The target is an SRPBCC domain-containing protein from Micrococcaceae.

Target sequence: MKSAVPAQTDDSTRPVHATLTFSATMPTSPFELWDAFADASLRAAWSVPEGDQMVYDQSQFFVGGRDGYRCGPKGNMNFDGRVEYLKIVPGQLLVHTDMVHSGGTPLSAALLTWSFVPAGHETRLDLTVQVTSFVGAAMIEGNRNGHGIALAQLAVFRH

Starting minibinder sequence: SRIEELLDRLDKAPWPFRGQGRRILEEAEESGGKMDDEELERKLEKVLELYEEFERNVERARR

Structure prediction before any mutation:
Amino acid sequence: MKSAVPAQTDDSTRPVHATLTFSATMPTSPFELWDAFADASLRAAWSVPEGDQMVYDQSQFFVGGRDGYRCGPKGNMNFDGRVEYLKIVPGQLLVHTDMVHSGGTPLSAALLTWSFVPAGHETRLDLTVQVTSFVGAAMIEGNRNGHGIALAQLAVFRH
Amino acid sequence: SRIEELLDRLDKAPWPFRGQGRRILEEAEESGGKMDDEELERKLEKVLELYEEFERNVERARR
């Protein structure tokens, strides 16, 4: 006989893991698209939806470099993130972390892999996000939404 | 209207939840009438519930 299932536990604080994948065709070459990632002010412009702001306190775009940023609604940027760059192959591959906090509370930690695949004069941009949420499954859905919007914005961003 | 209230509330949600309400509204507009107001309202309410659950979980984690 199987053991009885314990009383339903509150798993809102139990880590939740997901691997999210995205793919989009960008109407520019890999090196032109790369510029939108290498320049922090360009990254800030497409990475958050309208009405939000992203501001980098520091950005060090090289292997072992680190970003510190804040983001959220204009006038109330209550999220802060830290990035470490792990692998940079210009116009081809970018691998970095993203650790998100709010008010000192850790919300998520992720590893992001961006692949820039030539497709004629265009680029197929592939993103894989391996994310752990410390605040339940809703943060995973928030990650899905946020990266989806960012890629849609990037597709129409200066090309 | 209730839909306008839900959209206003969702428009004020922070990243990563911001924009979900507008994307659902765009889907409804592109449906050619296949998504009626009741279904639109239901989808918006579900997203708001996710956001509210997120806020509760963050508050619990701070304790």

All structures and effects described here were computed, with designs compared by predicted interface scores rather than by experiment.

## Design 1: Q20E and R62K

The mutations Q20E and R62K left the ranking about level with the starting binder, which remained the working design. In the binder's second helix, Glu20 lay against target Asn145, as glutamine had. In the third helix, Lys62 preserved the arginine's hydrogen bond to target Ser102 and its contact with Thr105.

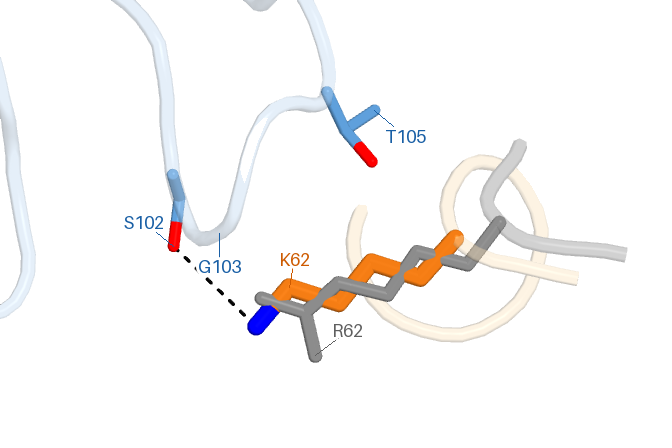
R62K beside target Ser102, Gly103 and Thr105, with the old side chain gray, the new one orange and target residues blue. These views use one predicted model apiece and draw its polar contacts as dashes; only those that persist from model to model count as bonds in the text.

## Design 2: P14S and R62K

Pairing P14S with R62K ranked better, and this became the working design. The binder's loop residue Pro14 had touched target Pro73 and Phe79, whereas serine kept only Pro73. Lys62 retained the hydrogen bond to target Ser102. Elsewhere, binder Arg23 reached target Gly148, and binder Arg60 lost its salt bridge to Asp10. These contacts did not readily explain the gain, although removing proline may have let the loop relax.

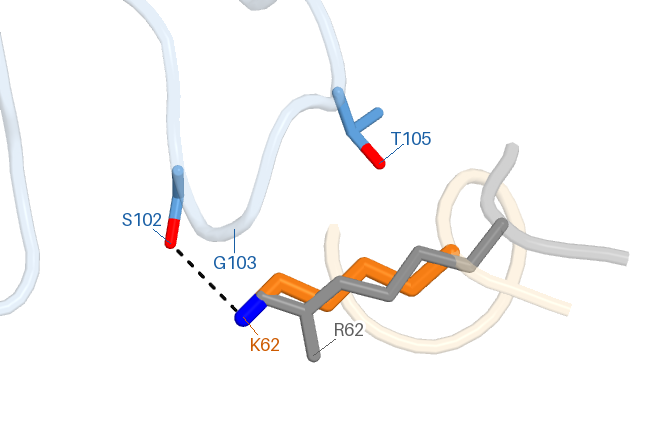
R62K with target Ser102, Gly103 and Thr105.

## Design 3: G19A and E26R

The design carrying G19A and E26R scored below the working design and was dropped. In the second helix, Gly19 had grazed target Asn145 and Ile149, and alanine grazed only Ile149; position 26 had no lasting contact either way. Binder Ser14 gained target Phe79, while binder Trp15 exchanged Cys71, Val100 and Met139 for Val48 and Pro49. Which change mattered was unclear.

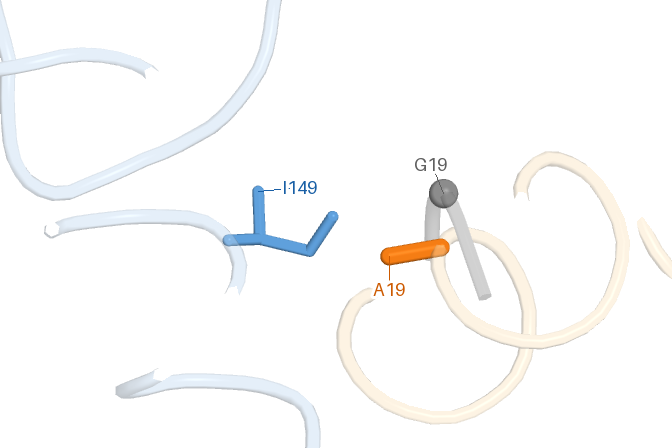
G19A near target Ile149.

## Design 4: L6I and G19A

Combining L6I with G19A gave a predicted loss, and neither was kept. Position 6, in the first helix, stayed off the target, while the added methyl group of Ala19 rested against target Ile149. Binder Ser14 and Trp15 changed partners just as in design 3, suggesting that the shared G19A prompted the rearrangement, without showing that the rearrangement caused the loss.

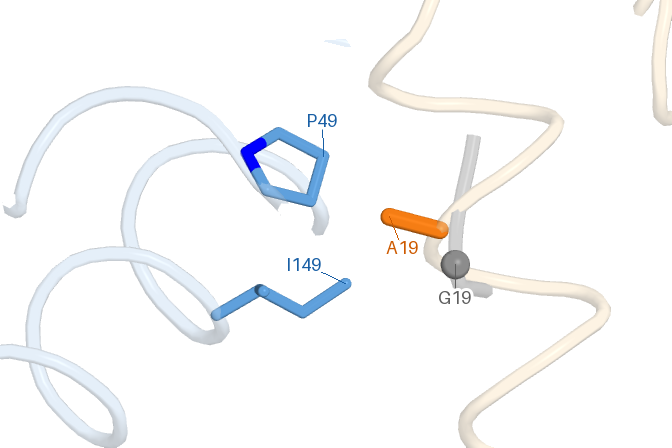
G19A with target Pro49 and Ile149.

## Design 5: Q20E and Y51G

With Q20E and Y51G, the binder was superior by the score and became the working design. Glu20 maintained the contact with target Asn145, and neither tyrosine nor glycine at position 51, in the third helix, steadily touched the target. Binder Trp15 left target Cys71, Val100 and Met139 for Val48, Pro49 and Asp52. Much the same move had accompanied the preceding losses, so it could not alone explain the ranking. The benefit may have been indirect.

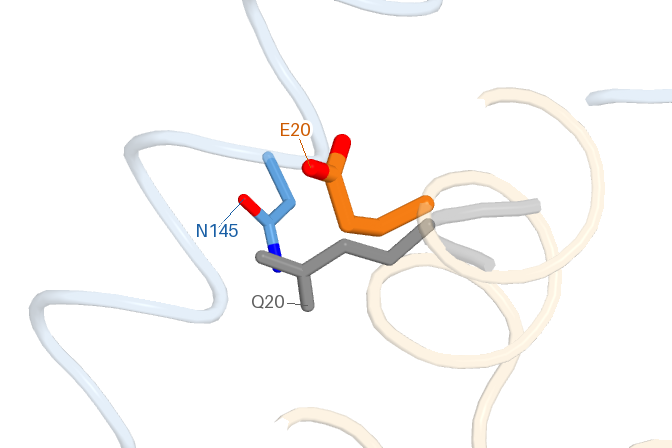
Q20E beside target Asn145.

## Design 6: R23Q and A61N

Introducing R23Q and A61N produced a large predicted loss, and the pair was discarded. Arg23 by now had no steady partner, whereas Gln23 hydrogen-bonded to target Asn145 and touched Ile149. Asn61, like alanine, only brushed the target. The binder shifted, however: its Ser14 and Pro16 found new contacts, but its Trp15 lost target Val48, Pro49 and Asp52. The added interactions apparently did not compensate for the altered fit.

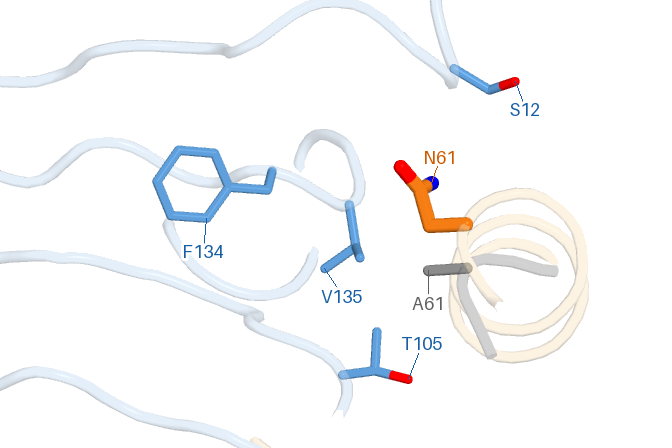
A61N among target Ser12, Thr105, Phe134 and Val135.

## Design 7: R23Q and L50W

R23Q together with L50W scored about the same, leaving the working design unchanged. Gln23 only skimmed target Ile149 and Ala152. In the third helix, Leu50 had touched target Glu141, and the larger tryptophan also covered Ala137 and Ala138. Binder Arg60 regained its salt bridge to target Asp10. More contact thus brought no clear predicted advantage.

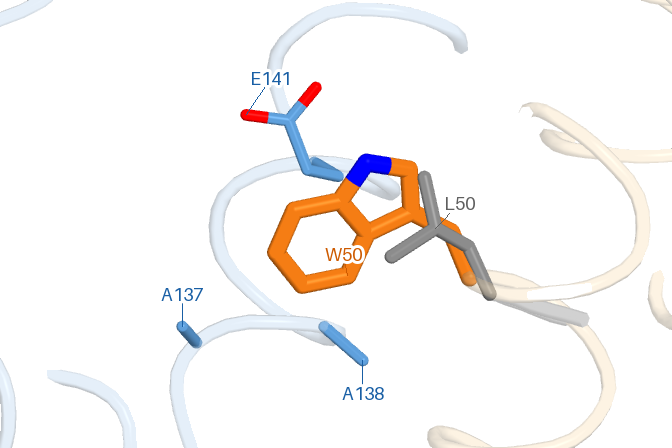
L50W with target Ala137, Ala138 and Glu141.

## Design 8: F17Y and A61V

The F17Y and A61V design ranked worse and was set aside. Phe17 had lain against target Glu141 and Gly142; tyrosine kept Gly142 and hydrogen-bonded to the backbone of Ala138. Val61 made firmer contact with target Val135 than alanine had. Burying a hydroxyl can cost more in lost hydration than a hydrogen bond repays, and valine suits helices less well than alanine, so either mutation could have contributed.

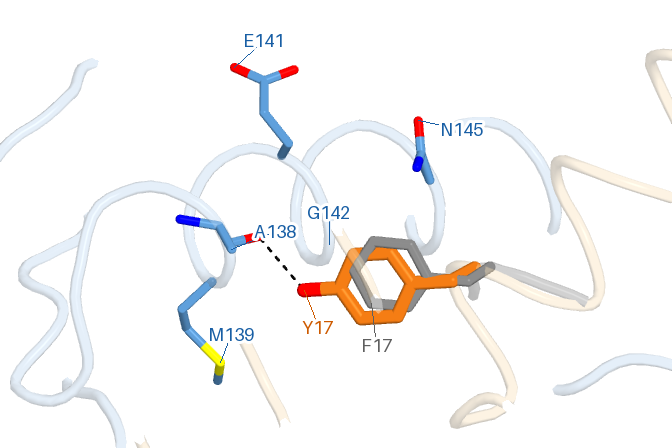
F17Y with target Ala138, Met139, Glu141, Gly142 and Asn145.

## Design 9: W15T and A61H

W15T with A61H scored far below the working design and was not retained. The broad ring of Trp15 had spanned target Val48, Pro49, Asp52, Gly146 and Ile149. Threonine reached only Pro49 and Asp52, hydrogen-bonding to the latter. His61 added hydrogen bonds to target Asp10 and the Phe134 backbone, but the binder moved and its Lys62 lost Ser102 and Thr105. New polar contacts seemed a poor exchange for the aromatic packing.

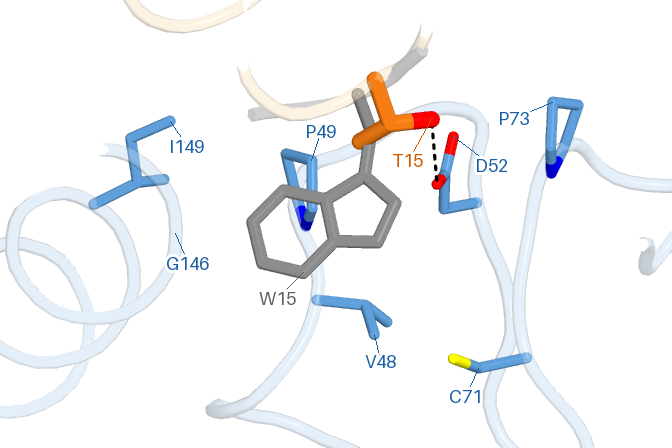
W15T among target Val48, Pro49, Asp52, Gly146 and Ile149.

## Design 10: W15T and R22Y

When W15T was paired with R22Y, the result ranked far worse and was dropped. Thr15 again reached only target Pro49 and Asp52, while Tyr22 lost the arginine's hydrogen bond to the backbone of target Glu50. Two large losses sharing W15T pointed to a need for the bulky ring, though neither isolated it.

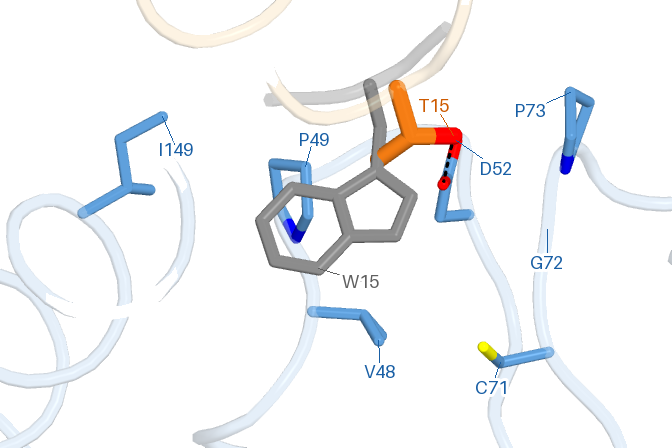
W15T with target Val48, Pro49, Asp52, Pro73 and Ile149.

## Design 11: R23Y and K62P

The combination of R23Y and K62P was far inferior by the score and was rejected. This binder could not be placed reliably, so its contacts were unknown. Arg23 had lacked a steady partner, but Lys62 had engaged target Ser102 and Thr105. Proline cannot donate the lysine's hydrogen bond and tends to disrupt helices, making it a plausible, unproven cause.

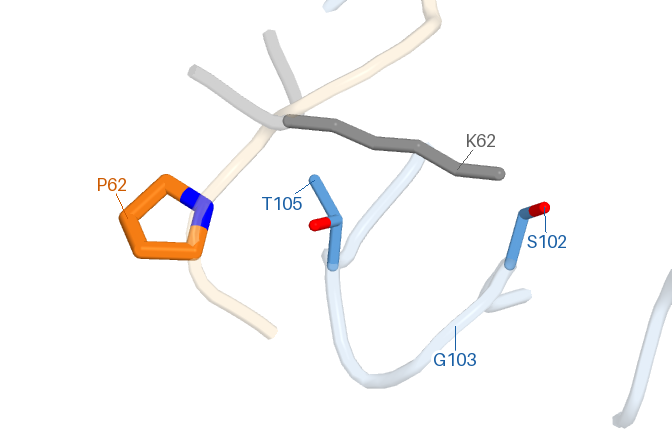
K62P laid onto the earlier design's pose, near target Ser102, Gly103 and Thr105.

## Design 12: G19K and F54M

G19K and F54M brought a large predicted loss, so the working design stood. Lys19 pressed against target Pro49 and Ile149, where glycine had made only glancing contact with Ile149. In the third helix, Phe54 had touched target Phe79 and Met139; methionine kept Met139 and reached Ala138 but lost Phe79. Both a charge beside nonpolar residues and the missing aromatic pairing may have been costly.

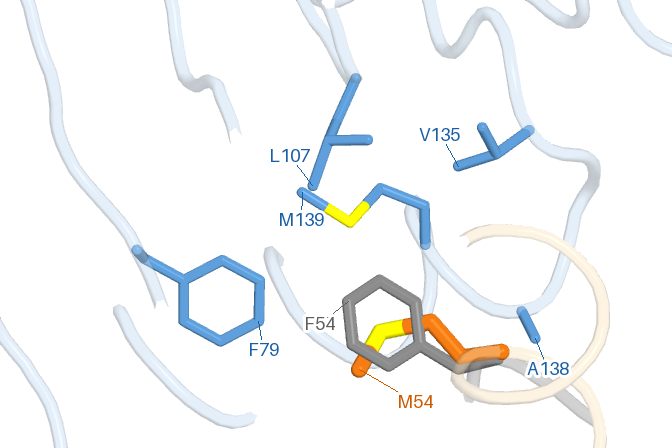
F54M among target Phe79, Leu107, Val135, Ala138 and Met139.

## Design 13: L6I and D36S

The binder bearing L6I and D36S scored above the working design and replaced it. Neither position 6 in the first helix nor position 36 in a loop made steady target contact, before or after. The contacts therefore offered no explanation, though a subtle change in the binder's own fold was possible.

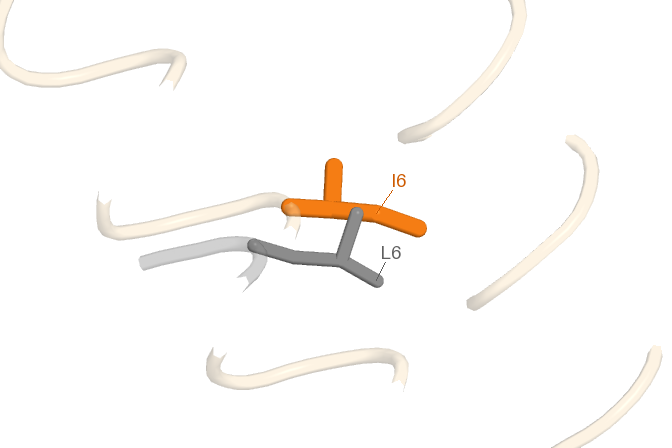
L6I, with no target residue close enough to be drawn.

## Design 14: F54M and R60W

F54M combined with R60W ranked worse and was not carried forward. Met54 retained target Ala138 and Met139 but gave up Phe79 and Val135. Trp60 touched target Thr13 in place of the arginine's hydrogen bond to Ser12, and binder Asn57 also lost Ser12. As in design 12, methionine appeared to cover the hydrophobic patch less fully than phenylalanine, although its effect was not isolated.

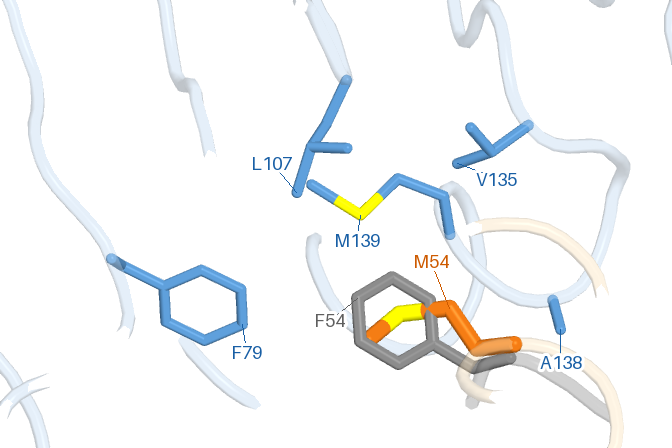
F54M with target Phe79, Leu107, Val135, Ala138 and Met139.

## Design 15: G19A and K46R

Adding G19A and K46R made no appreciable difference to the score, and neither was adopted. Ala19 settled against target Pro49 and Ile149, while binder Trp15 lost Ile149, so one contact may have offset another. Position 46, in the third helix, had no steady partner with either side chain.

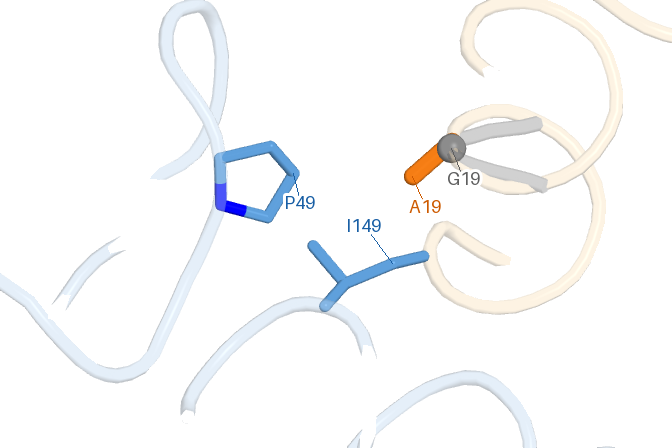
G19A beside target Pro49 and Ile149.

## Design 16: D11A and G19A

The D11A and G19A design roughly tied with the working design, which was retained. Position 11, in the first helix, remained off the interface. Ala19 again met target Pro49 and Ile149 as binder Trp15 lost Ile149, and binder Arg60 lost its hydrogen bond to target Ser12. Alanine at position 19 thus seemed tolerable in this background, without evident benefit.

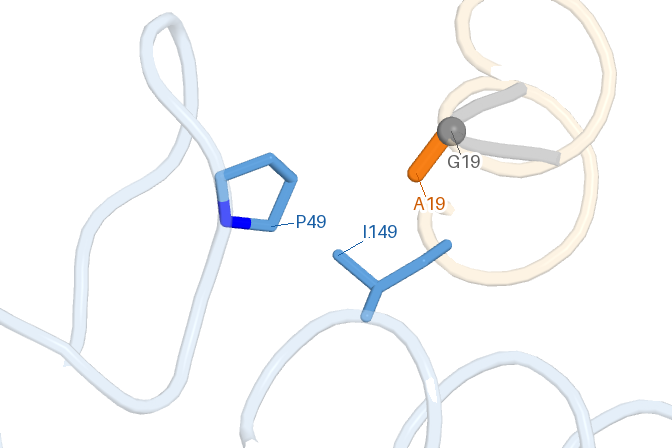
G19A near target Pro49 and Ile149.

## Design 17: R18Q and N57F

With R18Q and N57F, the design ranked far worse and was discarded. No dependable placement emerged, leaving only the old contacts as a guide. Arg18 had formed a salt bridge with target Asp52, which neutral glutamine cannot reproduce. Asn57 had touched target Ser12 and hydrogen-bonded to the Val135 backbone, a bond unavailable to a phenylalanine side chain. Either loss might have unseated the binder.

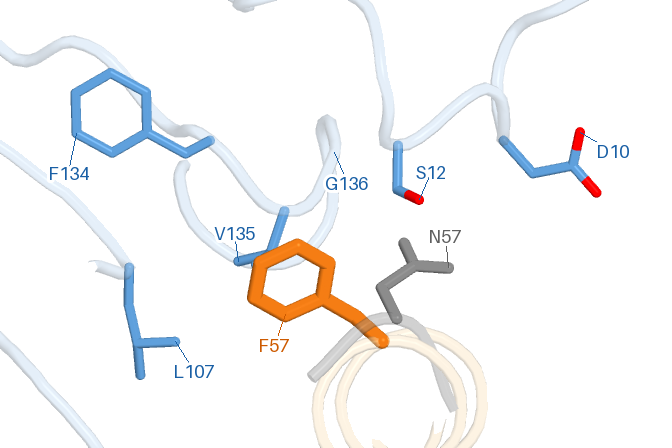
N57F laid onto the earlier design's pose, near target Asp10, Ser12, Phe134 and Val135.

## Design 18: F54R and A61M

F54R and A61M scored far below the working design and were not kept. The binder's position on the target was uncertain. Phe54 had nestled among target Phe79, Val135, Ala138 and Met139, whereas Ala61 had scarcely reached Thr105 and Val135. A charged arginine in that hydrophobic patch was the likelier problem, though Met61 could not be excluded.

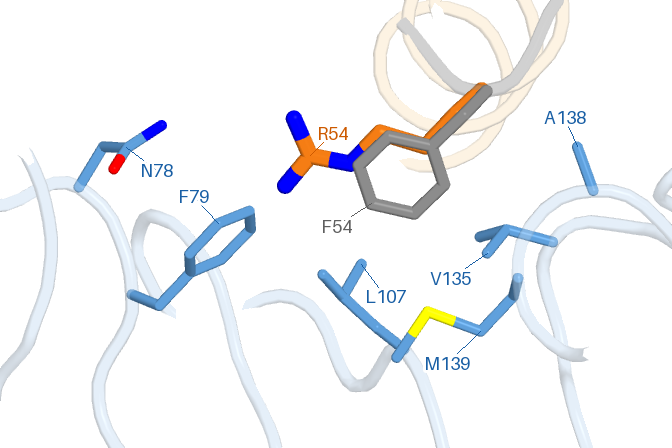
F54R laid onto the earlier design's pose, among target Phe79, Leu107, Val135, Ala138 and Met139.

## What the predictions favored

Design 13 was the best overall. It carried L6I, P14S, Q20E, D36S, Y51G and R62K, ranked far better than the starting binder and had a confidently predicted interface.

Final sequence: SRIEEILDRLDKASWPFRGEGRRILEEAEESGGKMSDEELERKLEKVLELGEEFERNVERAKR

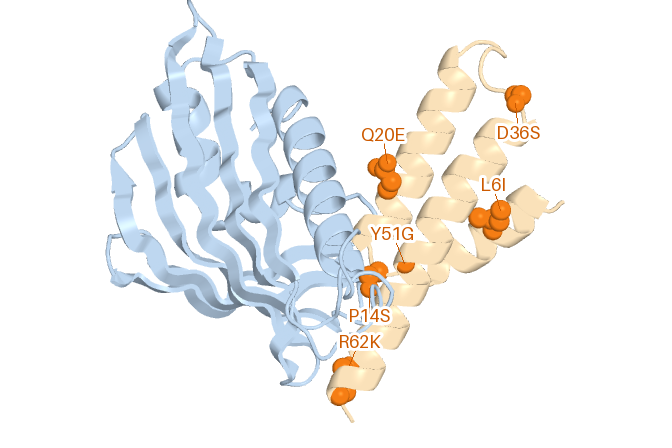
The final complex, with the target pale blue, the binder pale orange and side chains that differ from the start as orange spheres.

The predictions favored aromatic anchors on two binder helices, flanked by polar contacts. On the second helix, these were a large ring at Trp15, spanning the target from Val48 and Pro49 to Ile149, and a positive charge at Arg18 opposite target Asp52. Binder Pro16 and Phe17 supplied nonpolar surface over target Gly142. On the third helix, Phe54 covered the target's hydrophobic patch around Phe79 and Met139, supported by Leu50 and Val58. Binder Asn57 hydrogen-bonded to the target's Val135 backbone, and either lysine or arginine at position 62 reached target Ser102.

Because mutations came in pairs, these individual preferences remained inferences. The gains preserved the anchors while changing peripheral or noncontacting residues, and extra contacts alone did not ensure improvement. The predictions disfavored designs that shrank Trp15, replaced Phe54 with a flexible or charged residue, removed the polar interactions of Arg18 and Asn57 together, or put proline at position 62. At position 19 they favored staying small, with glycine the safest choice.